Student: This site on a RidA family protein from Halomonadaceae mixes exposed backbone, nonpolar side chains and positive charges. How does a binder satisfy all three?

The target is: MPNYLNDPTLNQPLFPGSHIVLDDHYAFISGLTVMDIPGGETVLGDIHEETRWVMRRLVKILEYAGCDIADTVRVDIHLTNLDNAQQVDAVYAEFFNHTRYPARTCTESSRLYDGSHVEITLMARRPQKVKDHEDDANGEQSDR

The starting 83-residue minibinder is: SGEAAAQEAELDRIAGGYKKVLLEDIDNAYEELVRRSSRAAGLSEPDPGAVPPADLAAFLAEVEARIAYFFRTVEENRETNRQ

Predicted complex (target, then binder):
């Protein structure tokens, strides 16, 4: 049975959905915007910062699901203006190995519910079931 | 069953991760409050004493709300995924 989770470090959801759904093989993450992140309203309208805040939080969400950002296989990006795609891509690309980008769609929407300009949804493979001897994997390297 | 115990353990690990993020977010928000208040008071270095009492009270009220929401959400996650 999948686990249906809301992330208490994000703002309370205003939609009927789960922030994350985990099954044995995949993590499914709801679309995230800066308005989902406490303090994100302070960067609203700055496309580079909206993208960076969202990507940084997605990395943390994946880590708690036992994933790395490199385990991502699918990304959907929704922009209120496709003319911003190059700005978004410049930040987005920093998070991936350039020879292994996930499958991707980027589209334009007339608006997002929360007034944000960038929404990113992703799906990642879970590499394996957790084993007892992985206790030190959580704290060894925290550059991000 | 053993599968139910494994699920409960995984939910506990995930909640522990959320706790770390929550504490980090609170600490960063406090440091930003201190920096902004100190700059507004004309100080060249951060000084917690520069934070107006009303702003500190508002910050602490927000922290309490976030902590309450955290525990409520962790409990709801456990209930939703029971069996």

Tutor: The binder's first helix lies against target L5, P8, T9 and Y64, and pairs acidic side chains with target R57, K60 and R126. Its second helix also covers target P8 and hydrogen-bonds to the nearby backbone. All structures and binding changes here are computed predictions, unconfirmed by measurement.

Student: What does the first trial, L11N/N77V/N81L, do?

Tutor: It is predicted to impair binding severely. Binder N77 and N81 hydrogen-bond to the backbone of target N6 and Y4, which valine and leucine side chains cannot do. Position 11 also loses target N3. The starting design stays.

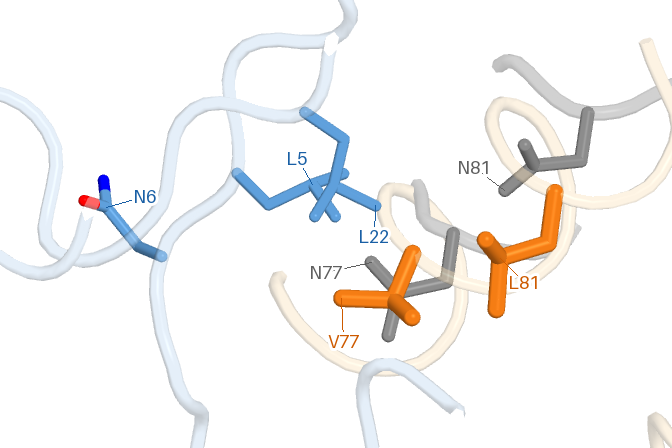
N81L and N77V near target L5 and N6, with the old binder overlaid on the new pose: old side chains gray, new ones orange, target residues blue. In every panel, a dashed line is a polar contact in that particular model; only those that persist from model to model count as bonds in the text.

Student: And V21W alone?

Tutor: This mutation is expected to enhance affinity. Tryptophan keeps valine's contacts with target T9 and Y64 and also reaches R57, while binder Y69 gains hydrogen bonds to the backbone of target L10 and Q12. These gains may outweigh the lost salt bridges to target K60 and R57. This becomes the best design so far.

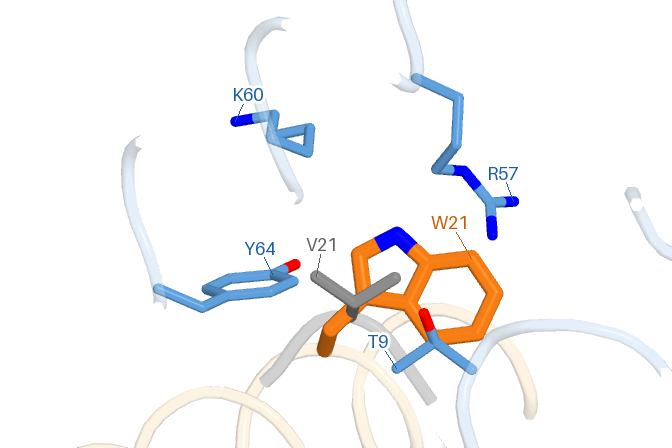
V21W among target T9, R57, K60 and Y64.

Student: Building on that, what about I14L/G17D/Y18E?

Tutor: It is expected to reduce affinity sharply. The pose shifts, and position 14 trades target L5 for Y64. Binder E18 pairs with target K60 but sits near target D7, where tyrosine packed, so charge repulsion may contribute.

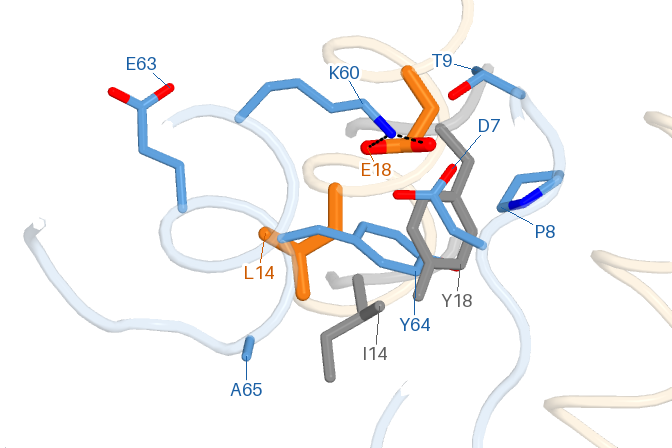
Y18E and I14L near target D7, K60 and Y64.

Student: How does I14M/W21N/N77L fare?

Tutor: The trio is predicted to impair binding greatly. No reliable pose emerges, so I can only suspect the loss of the tryptophan's broad surface and of binder N77's hydrogen bond.

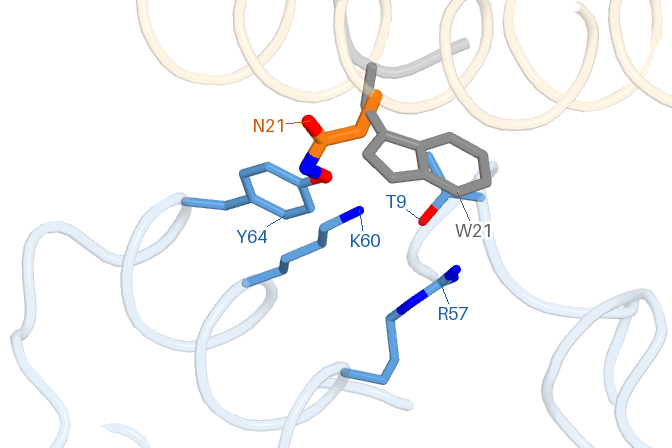
W21N with target T9, R57 and Y64.

Student: What about G17R/W21V/S44D?

Tutor: That is expected to reduce affinity. Binder R17 gains a hydrogen bond to the backbone of target Y64, but position 21 loses target R57, and binder D44, in a loop, makes no lasting contact. Which mutation is responsible remains unclear.

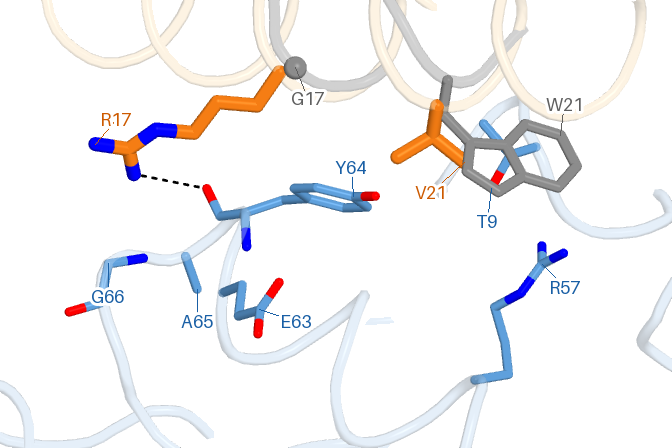
W21V and G17R near target T9, R57 and Y64.

Student: And G17Y/T73W/N81S?

Tutor: It is predicted to impair binding heavily, leaving the pose uncertain. Tryptophan may crowd the spot where threonine meets target N6 and P8, and serine may be too short to reach the backbone of target Y4.

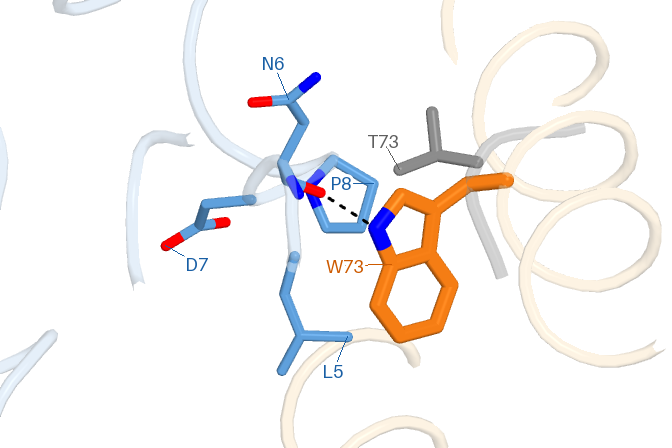
T73W beside target N6, D7 and P8.

Student: What happens with E10Y/I14Y/G17W?

Tutor: These aromatics are expected to reduce affinity greatly, and the binder cannot be placed reliably. The salt bridge to target R126 loses its acid, and the rings may be too bulky near target L5 and Y64.

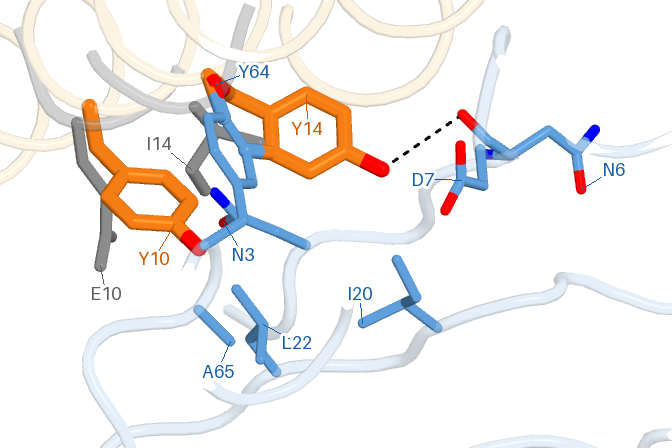
I14Y and E10Y with target L22, Y64 and A65.

Student: And Y18R by itself?

Tutor: That one mutation is predicted to impair binding severely. The tyrosine lies against target D7, P8, T9 and Y64, whereas arginine yields no dependable pose. I infer that this patch prefers an uncharged packing residue, despite its aspartate.

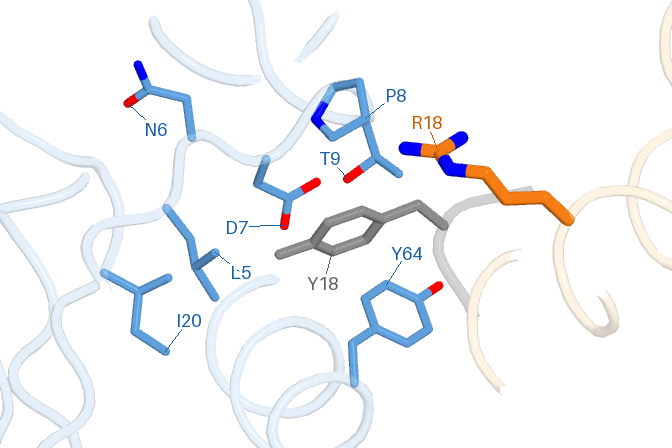
Y18R overlaid on the earlier pose, near target D7, P8, T9 and Y64.

Student: What does I14Y/N77L/Q83I do?

Tutor: It is expected to reduce affinity steeply. It replaces two residues touching target L5 and one touching target M1. With the pose unresolved, crowding at position 14 and the missing amide at 77 are only possible causes.

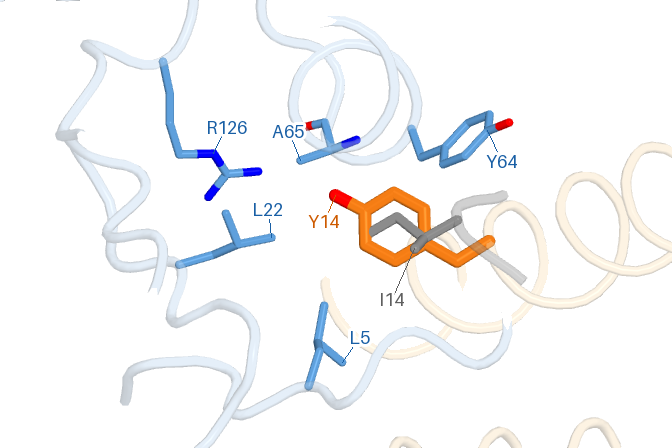
I14Y overlaid on the earlier pose, near target L5, L22 and Y64.

Student: How about L11I/T73S/Q83F?

Tutor: This trial is predicted to impair binding greatly, with no trustworthy pose. Binder L11 only grazes the target, and Q83 touches target M1. Serine lacks threonine's methyl group, which may matter against target N6 and P8, but the contacts don't settle it.

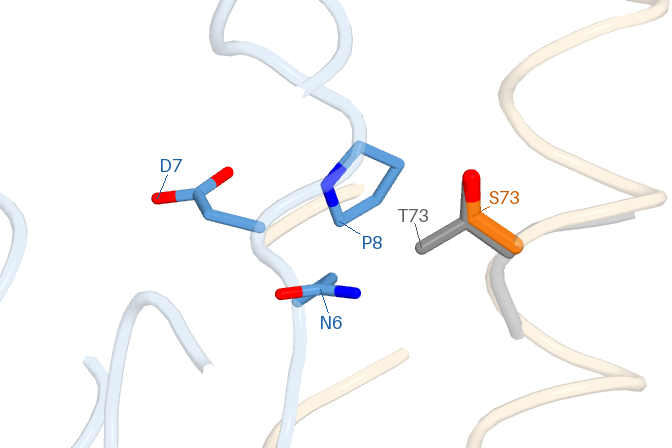
T73S beside target N6, D7 and P8.

Student: And Y18M/W21V/E31R?

Tutor: Together they are predicted to improve binding. Methionine, flexible and nonpolar, keeps contact with target D7, P8 and Y64, while valine touches target T9 and K60. Binder E24 and D25 regain their salt bridges and I14 reaches target Y64, though binder Y69 loses its backbone hydrogen bonds. Binder R31 has no stable partner. Smaller side chains may let the helix settle better, but no mutation is isolated. This is now the best design so far.

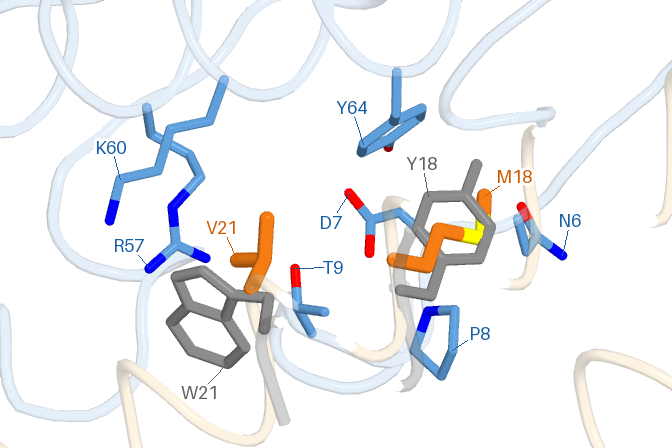
Y18M and W21V among target D7, P8, T9, K60 and Y64.

Student: From there, what does R66K/F70W/N77Y do?

Tutor: It is expected to reduce affinity drastically, and no clear pose emerges. Binder R66 and F70 normally rest on target P38 and P8. The larger rings may not fit, and the amide that bonds to target N6 is gone.

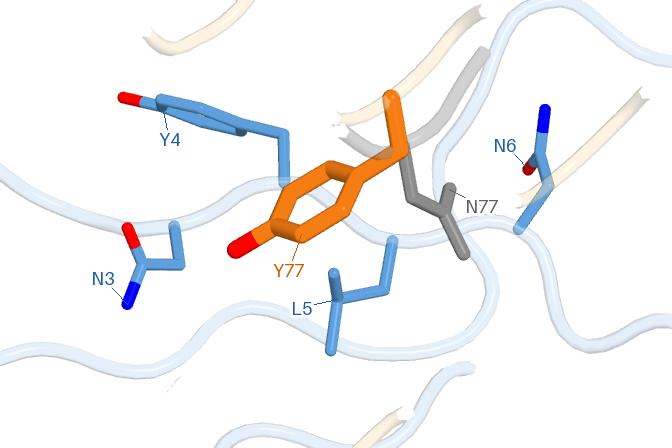
N77Y near target Y4, L5 and N6.

Student: What about M18L/V21Y/E24W?

Tutor: The combination is predicted to impair binding severely. Leucine loses target P8, tyrosine reaches target R57 and Y64, and tryptophan meets target Q141 and S142. The salt bridges to target K60 and R57 vanish, which the new packing apparently cannot offset.

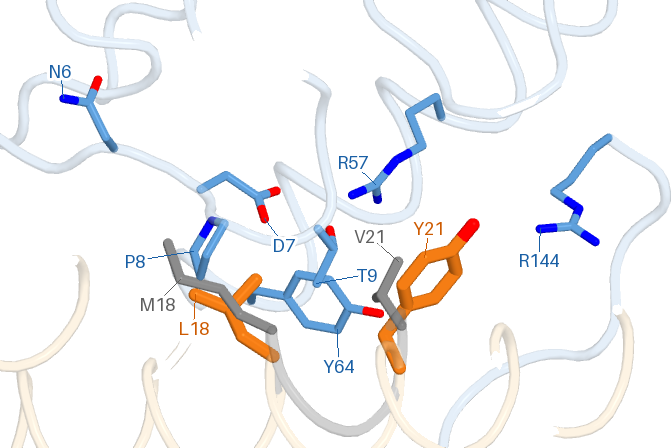
M18L and V21Y near target D7, T9, R57 and Y64.

Student: And E10Y/I14V/E24W?

Tutor: This is expected to reduce affinity. Tyrosine touches target L22 and bonds to the backbone of target A65, while tryptophan lies against target K60. However, two salt bridges disappear and the shorter valine loses target L5, probably a poor exchange.

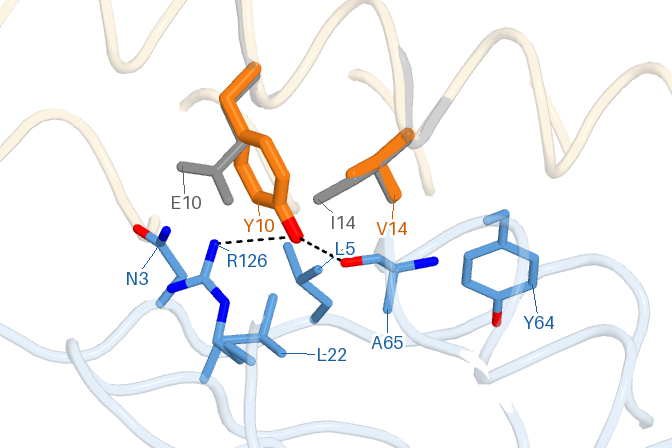
E10Y and I14V with target L5, L22, A65 and R126.

Student: How does Q7E/E24G/T73I turn out?

Tutor: It is predicted to impair binding greatly. Isoleucine preserves the contacts with target N6 and P8, but the hydrogen bond to target N3 and the salt bridge to K60 are lost. Glycine may also loosen the helix.

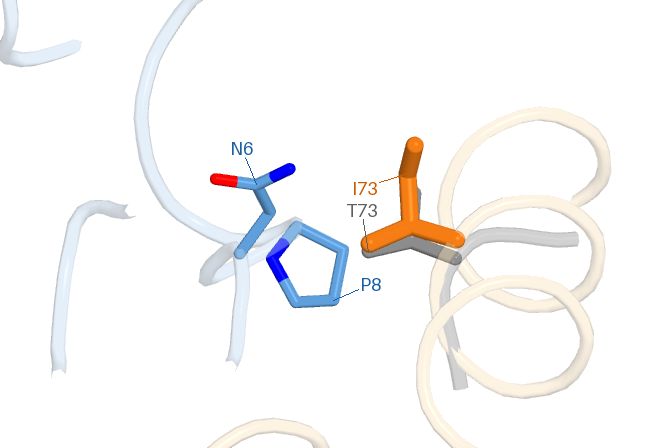
T73I beside target N6 and P8.

Student: What about M18L/L22T/F70W?

Tutor: These mutations are expected to reduce affinity sharply, with no credible pose. Binder M18 and F70 both touch target P8, so reshaping them may spoil that fit. Binder L22 only brushes target T9.

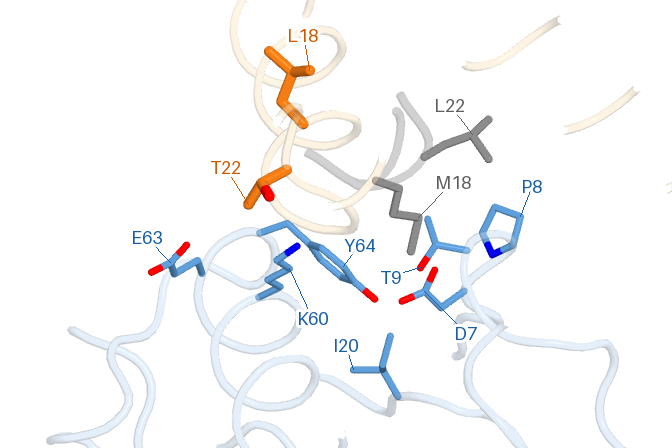
M18L and L22T overlaid on the earlier pose, near target P8, T9 and Y64.

Student: And Q7Y/Y69F/N81D?

Tutor: That set is predicted to impair binding heavily, and its placement is uncertain. It replaces the amides that bond to target N3 and Y4, and strips the hydroxyl from the ring against target P8 and Q12. Aspartate's inability to donate a hydrogen bond may matter.

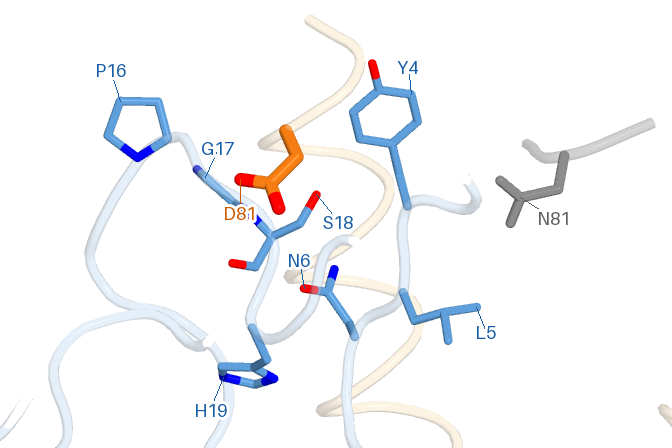
N81D overlaid on the earlier pose, near target Y4, L5 and N6.

Student: What does M18L/L22V/N77D do?

Tutor: It is expected to reduce affinity greatly, again without a reliable pose. Branched leucine may fit target P8 less well than methionine, and aspartate would put a charge beside the backbone of target N6. The valine's part is unclear.

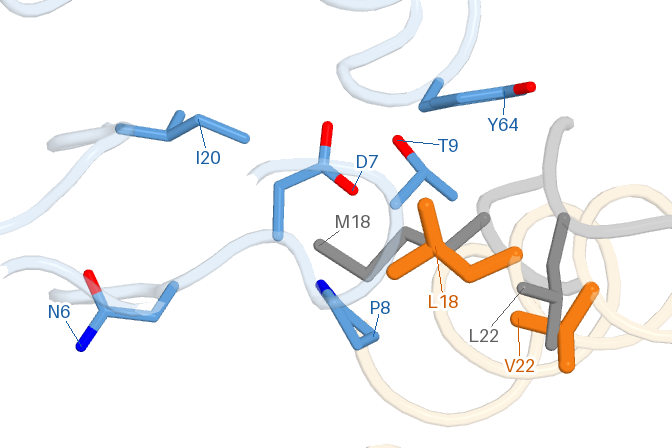
M18L and L22V near target D7, P8, T9 and Y64.

Student: Which design is best overall?

Tutor: The one from the Y18M/W21V/E31R trial. Since position 21 returns to valine, it differs from the start only by Y18M/E31R, a pair predicted to improve binding greatly.

Its sequence is: SGEAAAQEAELDRIAGGMKKVLLEDIDNAYRELVRRSSRAAGLSEPDPGAVPPADLAAFLAEVEARIAYFFRTVEENRETNRQ

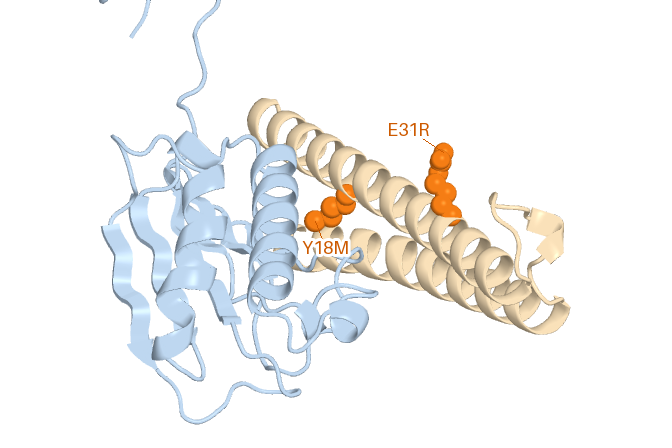
The final complex, with the target pale blue, the binder pale orange and the Y18M/E31R side chains as orange spheres.

Student: So what does this target want from a binder?

Tutor: The predictions favor an uncharged center with polar edges. Binder I14, M18 and V21 cover target L5, P8, T9 and Y64, while binder Y69, F70 and T73 close around that proline. Tryptophan also suits position 21 alongside binder Y18. At the edges, the predictions favor acids at binder 10, 24 and 25, facing target R126, K60 and R57, and amides at binder 7, 77 and 81, for target N3 and the backbone of N6 and Y4.

They disfavor charge at position 18, most clearly arginine. They also disfavor removing those acids or amides, or adding bulk at 14, 17, 70 or 73, though these lessons come from combined mutations and are less certain.